# Substitutions at the interface of a minibinder against a tetraphosphatase

The target is Bis(5'-nucleosyl)-tetraphosphatase [asymmetrical] from Phycisphaerae.

Target sequence: MKTERSAGFIIFRNSSAGERLFLLLDYGSHWDYPKGHVEAGEDDLTAARRELVEESGITQVKLVPGFAQEISYIFRGRRGGLIQKSVVFFLAEVESDQITLSHEHVGFAWLNAQTASRRVSYANARSVLTAAIKHLDDGGPNLFDSPI

Starting binder sequence: MKIFLEEIKDKKIREEIEEIIKKFKPKNYEELFEILLSYGFPDLILENVDGKWFLADRPRFED

Predicted structure:
Amino acid sequence: MKTERSAGFIIFRNSSAGERLFLLLDYGSHWDYPKGHVEAGEDDLTAARRELVEESGITQVKLVPGFAQEISYIFRGRRGGLIQKSVVFFLAEVESDQITLSHEHVGFAWLNAQTASRRVSYANARSVLTAAIKHLDDGGPNLFDSPI
Amino acid sequence: MKIFLEEIKDKKIREEIEEIIKKFKPKNYEELFEILLSYGFPDLILENVDGKWFLADRPRFED
Repeated sequence: MKTERSAGFIIFRNSSAGERLFLLLDYGSHWDYPKGHVEAGEDDLTAARRELVEESGITQVKLVPGFAQEISYIFRGRRGGLIQKSVVFFLAEVESDQITLSHEHVGFAWLNAQTASRRVSYANARSVLTAAIKHLDDGGPNLFDSPI
Repeated sequence: MKIFLEEIKDKKIREEIEEIIKKFKPKNYEELFEILLSYGFPDLILENVDGKWFLADRPRFED
């Protein structure tokens, strides 16, 4: 069985009302987070950042420490053999809602947690979102005291 | 092998696949996908969610 690896981001921002809004991309057949293949010699976070820029135009994020959630799935490749794919998702905050889509996507949305959970097409995408929200609610983002 | 079917949206298709799995009791992923192919289901995937395997429709951009 062949293996493939991708990396991506769960991206959120805070609305002016203090509600978390999560970025989903419309791939035409399904909604998912921005992600793409990890290239030879590339680490996961580097791949996730590169794909985020390519798919959404986002260049500046505040990485949430201590979050990396991996999912996997198995499917039949074009040659008829099975492929096992793994995807690692990092978690990051942005301050802007500006999105510049690549030609591969038909749309995007900024959605609250409940709506985003209903919009994603796959169980593993819902599970990762649940894990991200728990991480944020548990106060994980600030692991450092101010040095000054 | 335990396979969950909640992610298959069409109820009639879910029931058909459930009957196929109960009848053939595939022992591994290769047998499962071969049986599904022979019954007209070539485009399903297996998702791992917290150690559980779910059949679902294939994402288009994974090709």

Every structure described here, and every change in binding, is computed rather than measured.

## 1. E to P at position 62

The first step replaces E62, in the loop near the binder's C-terminus. In the starting design its negative charge forms a salt bridge with the target's K35. The substitution leaves the design about as likely to bind, by the model, so E62 stays. P62 cannot carry a charge, and it makes only slight contact with the target's K85. The salt bridge with K35 probably contributes little, perhaps because it sits at the margin of the interface.

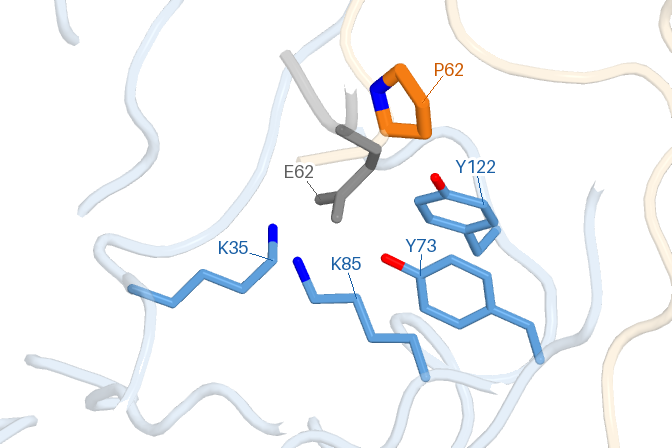
E62P in close-up, with the target's K35, Y73, K85 and Y122; the old side chain is gray, the new one orange and the target blue. Only one of the repeated predictions is pictured each time, with dashes for its possible hydrogen bonds; the text follows the consensus of the predictions, so the two can differ.

## 2. F to A at position 33, with I to V at position 45

This step changes two hydrophobic residues. F33, on the second helix, lies against the target's I74 and L82, and its backbone hydrogen-bonds to R76. I45, on the first strand, rests against the target's F75. With both substitutions the binder is less likely to bind, by the model, and neither is kept. The predicted complex is now too uncertain for the new contacts to be read. The likely reason is lost hydrophobic bulk, most of it at position 33, but the pair does not show which change matters more.

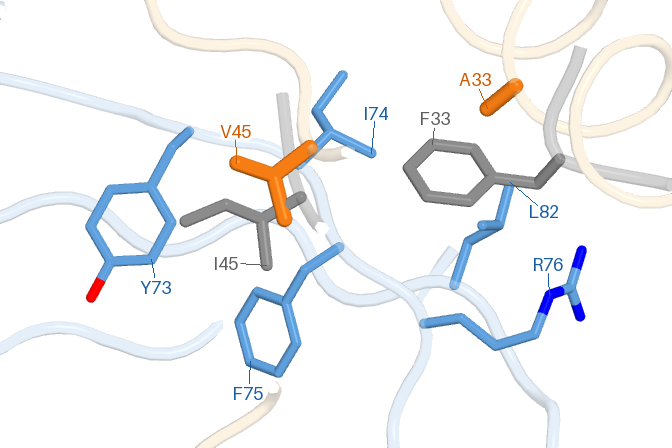
F33A and I45V in close-up, with the target's Y73, I74, F75, R76 and L82.

## 3. E to Q at position 47

E47 sits on the first strand. Its side chain hydrogen-bonds to the backbone of the target's A123 and N124 and to the N124 side chain, and it also lies against Y73, Y122 and N124. Replacing it with Q gives no clear change in predicted binding, and the working design keeps E47. Q47 still hydrogen-bonds to the backbone of A123 and N124, although the other contacts fade. Elsewhere, the binder's Y29 gains a contact with the target's M1. Glutamine is polar and close to glutamate in size, which may be why it is tolerated: the negative charge itself seems dispensable.

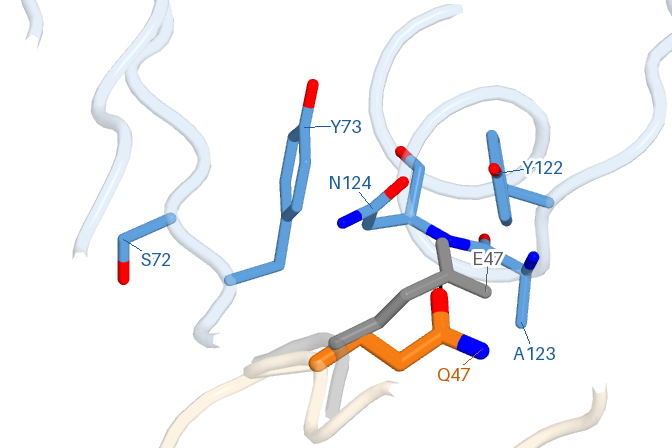
E47Q in close-up, with the target's S72, Y73, Y122, A123 and N124.

## 4. P to V at position 59, with F to R at position 61

Both residues lie in the C-terminal loop. P59 rests against the target's Y122, while F61 only grazes H30. With V59 and R61 in place, the model rates the binder more likely to bind, and both substitutions enter the working design. V59 now touches S29, H30 and Y122, and its backbone hydrogen-bonds to Y122. R61 makes light contact with Y27 and S29. The broader contact around V59 may explain much of the gain, but the two changes were not tested apart.

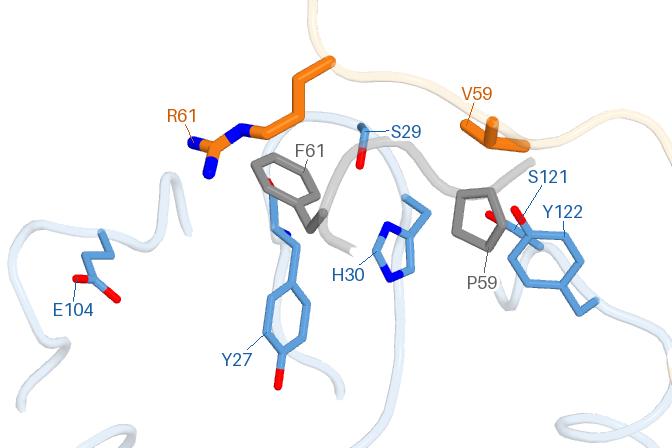
P59V and F61R in close-up, with the target's Y27, S29, H30, E104, S121 and Y122, the old binder laid onto the new pose.

## 5. D to I at position 63

D63 is the binder's last residue, and it has no lasting contact with the target. Exchanging its charge for a hydrophobic side chain makes no clear difference: the binder is about as likely to bind, by the model, and D63 remains. I63 finds no stable partner either. A residue that stays clear of the target in both forms would be expected to matter little.

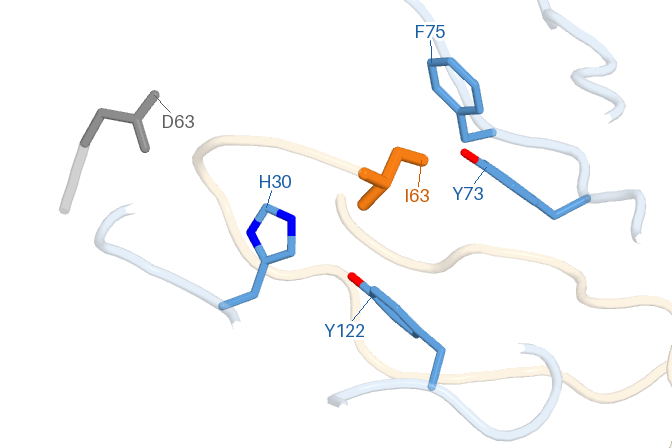
D63I in close-up, with the target's H30, Y73, F75 and Y122, the old binder laid onto the new pose.

## 6. L to A at position 37, with E to G at position 62

L37, on the second helix, brushes the target's R76. E62, whose salt bridge with K35 is no longer present in the working design, now has no lasting partner. The paired substitution yields a binder that is more likely to bind, by the model, so A37 and G62 are carried forward. Yet A37 still only brushes R76, and G62 touches nothing steadily. The contacts therefore do not explain the improvement, nor do they show which substitution is responsible.

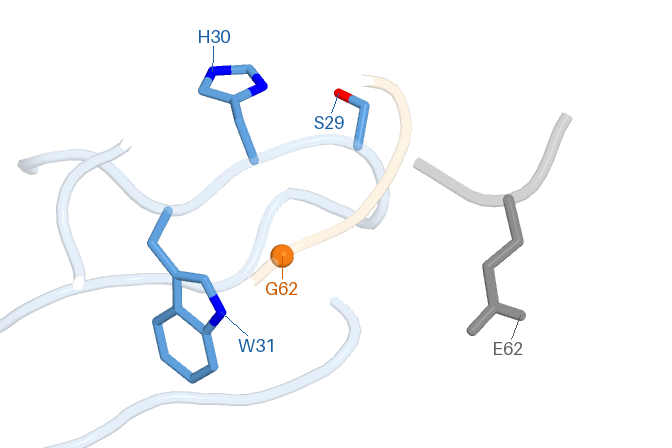
E62G in close-up, with the target's S29, H30 and W31, the old binder laid onto the new pose.

## 7. E to N at position 34

E34 is on the second helix, where it makes only light contact with the target's R76. N is shorter and uncharged but still polar. By the model, this single substitution makes binding more likely, and N34 joins the working design. N34 hydrogen-bonds to R76, and the neighbouring E30 now forms a salt bridge with the same arginine, while the backbone hydrogen bond from F33 to R76 disappears. The exchange probably helps because a small polar side chain can engage R76 while E30 supplies the negative charge.

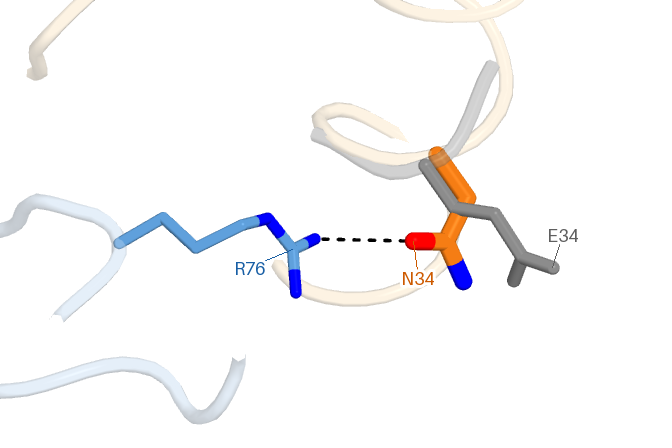
E34N in close-up, with the target's R76.

## 8. E to M at position 7, with W to I at position 53

E7, in a loop, touches the target's A123 and forms a salt bridge with R126. W53, on the second strand, lies against Y73 and I74. Replacing both makes the binder far less likely to bind, by the model, and the working design is unchanged. M7 keeps its contact with A123 but cannot pair with R126, while I53 has no lasting contact at all. The loss of the large aromatic surface at position 53 is a plausible cause, although the missing salt bridge may add to it.

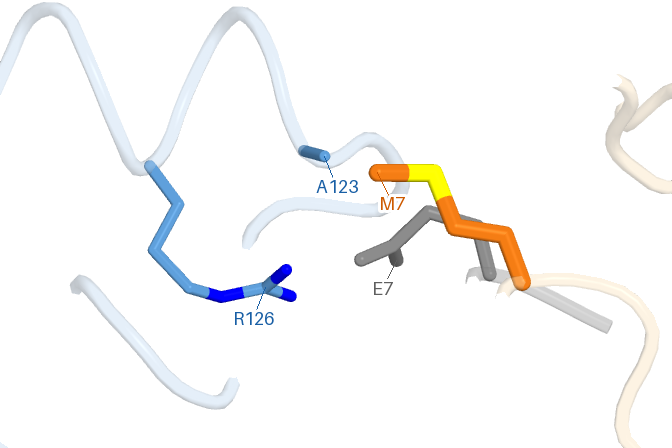
E7M in close-up, with the target's A123 and R126.

## 9. E to S at position 30

E30, on the second helix, does two things in the working design: it forms a salt bridge with the target's R76 and lies against L82. Serine is shorter and has no charge. On its own, this substitution leaves the binder less likely to bind, by the model, and E30 is retained. S30 has no salt bridge and only a trace of contact with L82. Here the cause can be placed at one position, and the loss of both charge and length is the likely reason.

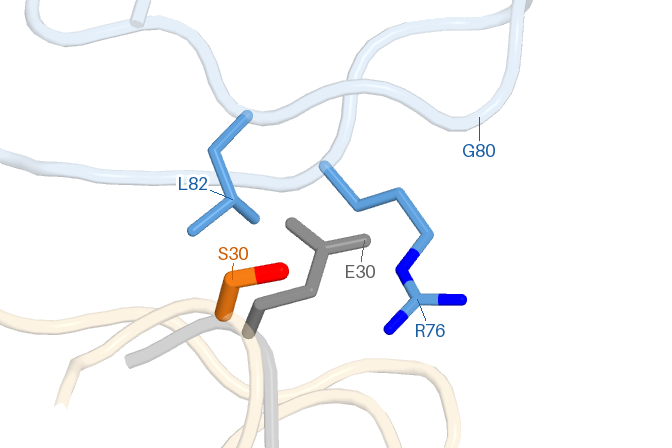
E30S in close-up, with the target's R76, G80 and L82.

## 10. I to L at position 45, with D to R at position 63

I45 now lies against two aromatic residues of the target, F75 and Y122. D63, at the chain end, still touches nothing steadily. The model sees little to choose between this variant and the working design, which therefore keeps I45 and D63. L45 rests on the same two aromatic residues, and R63 remains without a partner. Leucine and isoleucine are equally hydrophobic in character and alike in size, which fits the unchanged contacts.

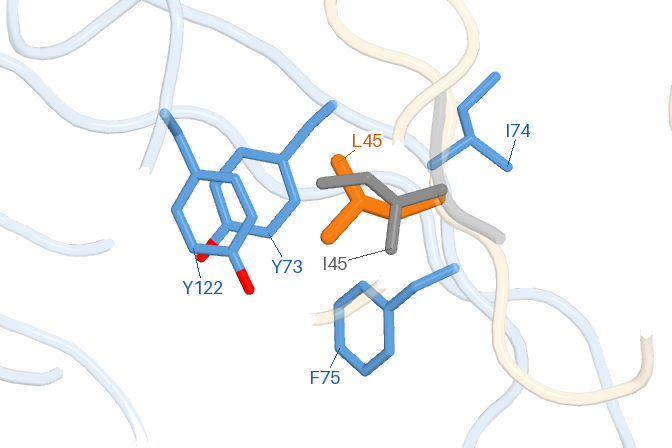
I45L in close-up, with the target's Y73, I74, F75 and Y122.

## 11. W to F at position 53, with R to W at position 58

W53 again lies against the target's Y73 and I74. R58, in the loop that follows the second strand, makes slight contact with Y122. With F53 and W58 the binder is less likely to bind, by the model, and both original residues stay. Neither new side chain holds a lasting contact. The salt bridge between E30 and R76 also goes, as does a contact between V59 and the target's S121. Phenylalanine is aromatic but smaller than tryptophan, so size may be what position 53 lacks here, though the change at 58 clouds the reading.

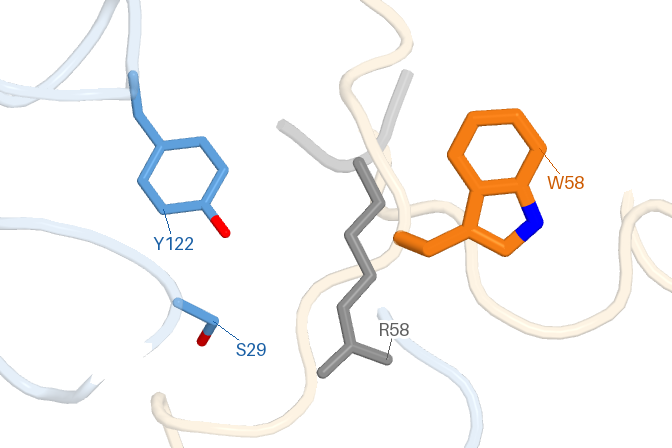
R58W in close-up, with the target's S29 and Y122.

## 12. V to I at position 49, with D to P at position 57

V49, on the first strand, rests against the target's A123 and N124. D57, on the second strand, only skims Y122. Together, I49 and P57 give a binder that is more likely to bind, by the model, and both enter the working design. I49 touches A123 but no longer N124, and P57 still only skims Y122. The salt bridge from E7 to R126 is lost, while the side chain of L46 now meets the target's I74. That added hydrophobic contact may help, but the contacts at the two changed positions do not themselves account for the gain.

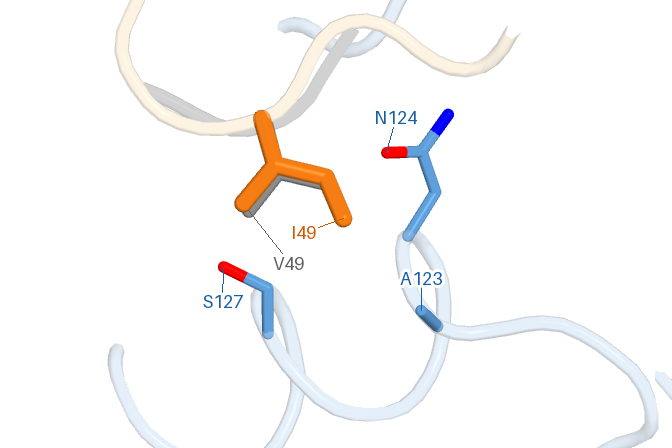
V49I in close-up, with the target's A123, N124 and S127.

## 13. N to W at position 34, with I to N at position 49

This step revisits two earlier positions. N34 hydrogen-bonds to the target's R76, and I49 rests against A123. Exchanging them for W34 and N49 makes binding far less likely, by the model, so neither is adopted. W34 merely brushes R76, its hydrogen bond gone, and N49 makes only faint contact with S127. The likely reason is a mismatch of polarity, with a bulky aromatic where a small polar group served and a polar group where a hydrophobic one did. The shares of the two cannot be separated.

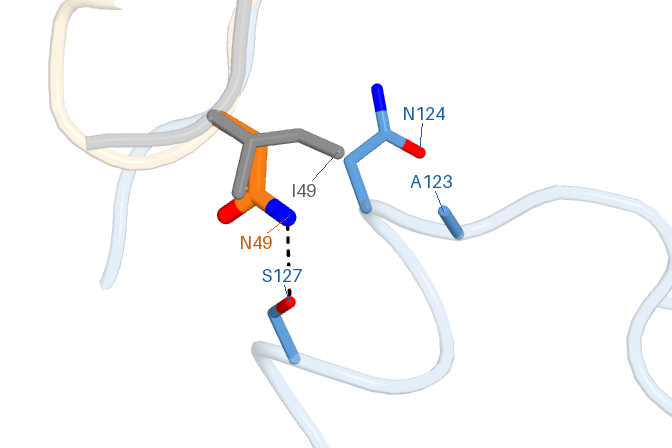
I49N in close-up, with the target's A123, N124 and S127.

## 14. V to W at position 59, with R to L at position 61

V59 touches the target's S121 and Y122 and makes a backbone hydrogen bond to Y122. R61 has become a strong contact point, with a salt bridge to D26, a backbone-to-backbone hydrogen bond with S29 and side-chain contact with S29. After the double substitution the binder is less likely to bind, by the model, and V59 and R61 remain. W59 preserves every contact of V59. L61 turns to Y73 and Y122 instead, giving up D26 and S29. P57 gains a backbone hydrogen bond to Y122, while E47 loses its contact with A123. The uncharged leucine cannot pair with D26, which is the likeliest explanation.

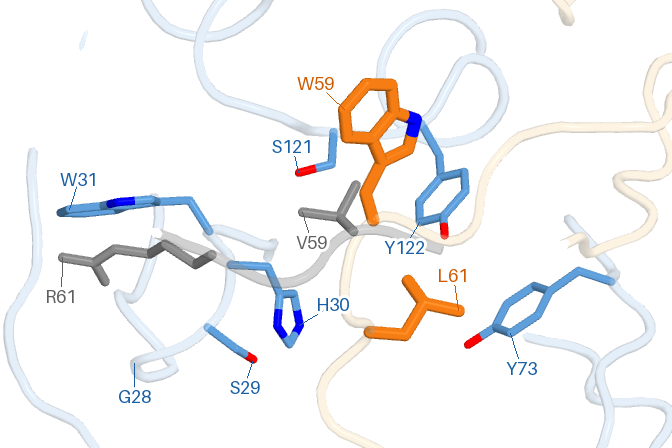
V59W and R61L in close-up, with the target's G28, S29, H30, W31, Y73, S121 and Y122.

## 15. E to R at position 47, with V to H at position 59

E47 lies against the target's Y122, A123 and N124 and hydrogen-bonds to the backbone of A123 and N124. V59 holds S121 and Y122 as before. With R47 and H59, binding becomes far less likely, by the model, and the working design stands. R47 still touches Y122 and N124 but loses both hydrogen bonds, and H59 keeps only side-chain contact with Y122. I45 also parts from Y122 and I49 from A123, while N48 gains contact with S72. Arginine is longer and oppositely charged, so it may fit poorly where glutamate and glutamine both hydrogen-bond, but H59 could share the blame.

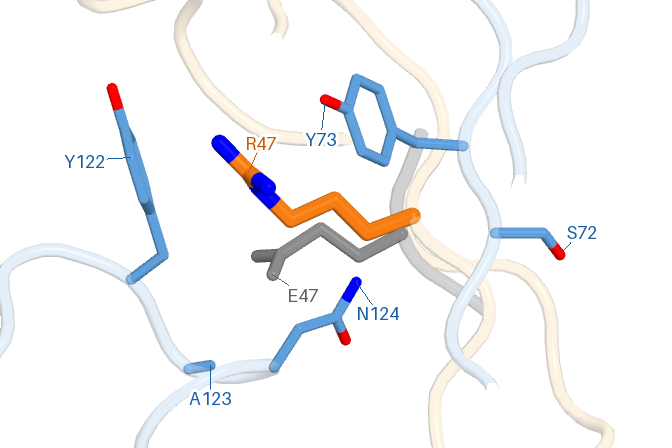
E47R in close-up, with the target's S72, Y73, Y122, A123 and N124.

## 16. W to N at position 53, with R to M at position 58

W53 lies against the target's Y73 and I74. R58 now touches F75 and hydrogen-bonds to the backbone of R76. Replacing them with N53 and M58 leaves the binder far less likely to bind, by the model, and neither is kept. N53 has no lasting contact. M58 stays against F75 but loses the hydrogen bond. New contacts from E7 to R126 and from F33 to F75 do not offset this, and L46 parts from I74 and V59 from S121. A small polar residue probably cannot replace the broad hydrophobic face of tryptophan, though the change at 58 may also cost something.

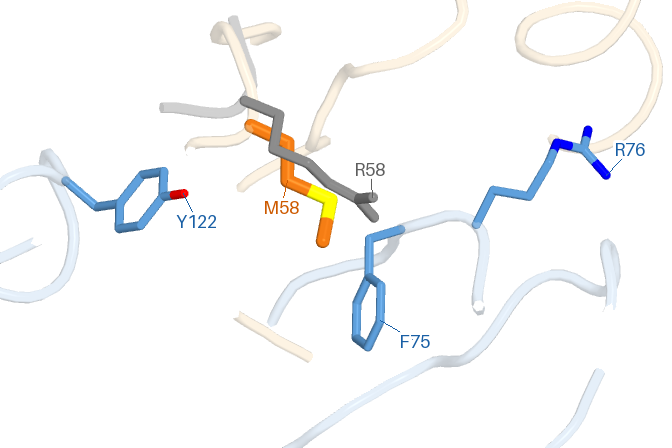
R58M in close-up, with the target's F75, R76 and Y122.

## 17. E to Y at position 7, with E to P at position 47

E7 retains only its contact with the target's A123. E47 still touches Y122, A123 and N124 and hydrogen-bonds to the backbone of the last two. The pair Y7 and P47 is far less likely to bind, by the model, and is set aside. Y7 keeps the contact with A123, whereas P47 has only faint contact with S72, Y73 and N124. Proline's side chain has no polar group to replace the lost hydrogen bonds, which points to position 47 as the likelier source of the loss.

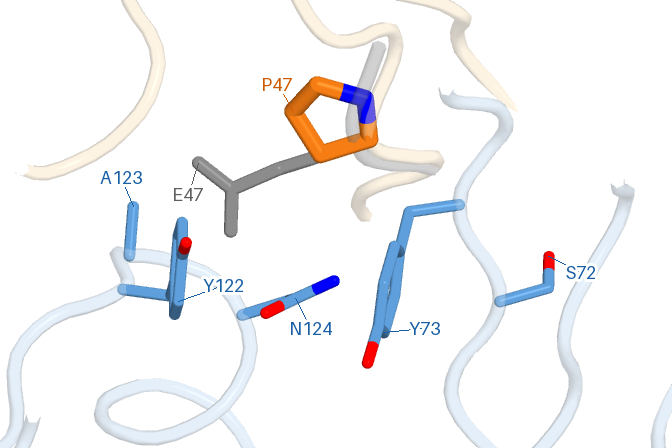
E47P in close-up, with the target's S72, Y73, Y122, A123 and N124.

## 18. I to V at position 45, with L to V at position 46

These neighbours share the first strand. I45 rests against the target's F75 and Y122. L46 pairs with I74 through a backbone-to-backbone hydrogen bond and also touches it with its side chain. Shortening both makes the binder far less likely to bind, by the model, and I45 and L46 are retained. V45 touches Y73 and F75 but not Y122, and V46 keeps the backbone pairing without the side-chain contact. F33 gains F75, and W53 exchanges Y73 for S72. Reduced hydrophobic size is the probable reason, shared between the two positions in unknown proportion.

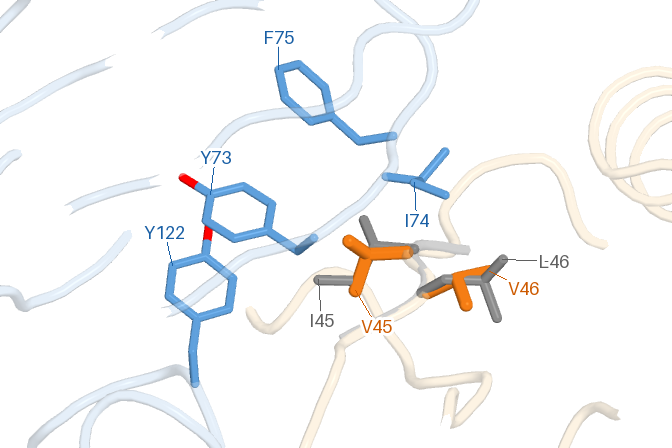
I45V and L46V in close-up, with the target's Y73, I74, F75 and Y122.

## 19. F to Y at position 33, with I to F at position 49

F33 lies against the target's I74 and L82, and I49 against A123. The substitutions Y33 and F49 leave the binder far less likely to bind, by the model, and the working design keeps F33 and I49. Y33 holds both former contacts and adds a hydrogen bond to the backbone of I74. F49 moves to I71, S127 and V128, and V59 loses all its contacts with S121 and Y122. Since contacts at position 33 are preserved, the larger ring at 49 is the more likely source of trouble, but this remains an inference.

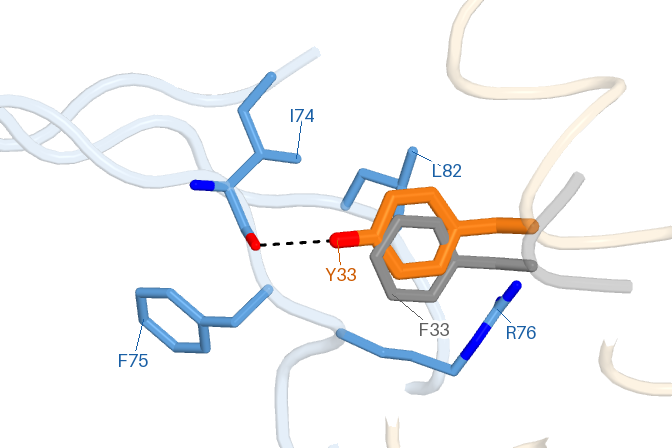
F33Y in close-up, with the target's I74, F75, R76 and L82.

## The final design

The best design overall is the one reached at step 12, carrying A37, N34, I49, P57, V59, R61 and G62. By the model, it is far more likely to bind than the starting design.

Final binder sequence: MKIFLEEIKDKKIREEIEEIIKKFKPKNYEELFNILASYGFPDLILENIDGKWFLAPRVRRGD

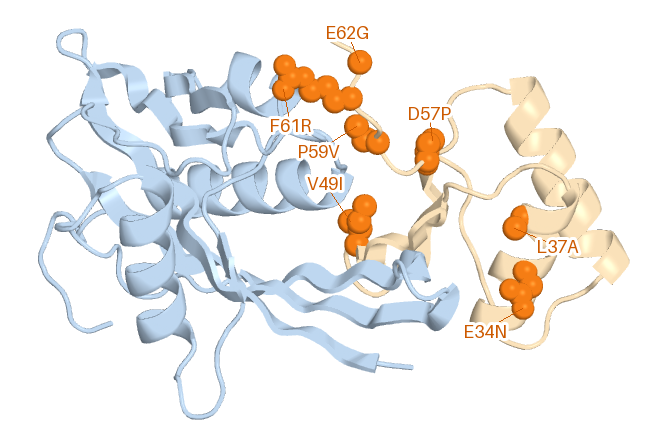
The whole final complex, with the target pale blue, the binder pale orange and the side chains that differ from the start shown as orange spheres.

## What this target favors in a binder

The predictions favor a hydrophobic core facing the target's Y73, I74, F75 and L82. Position 53 appears to need tryptophan: isoleucine, phenylalanine and asparagine all lose contact there, though each was tested alongside another change. Position 33 favors a large aromatic residue, and position 45 accepts isoleucine or leucine, while both variants with valine there fared worse in company with other changes. Leucine suits position 46, and a mid-sized aliphatic residue suits 49, where asparagine and phenylalanine each appear in much weaker pairs.

Around this core, polar side chains need the right size and charge. Position 47 favors glutamate or glutamine, which can reach the backbone of A123 and N124; arginine and proline lose those bonds. Near R76, the predictions favor asparagine at 34 and glutamate at 30, the two positions best supported by single substitutions. Arginine at 61 suits D26 and S29, and valine at 59 suits Y122, with less certainty because their partners changed too. Arginine at 58 also looks worth keeping, but it was only ever altered together with W53.

Positions 62 and 63 tolerate change and offer little to gain by contact alone. What the predictions advise against is trimming the hydrophobic core, placing polar groups within it, or removing the side chains that hydrogen-bond to A123 and N124.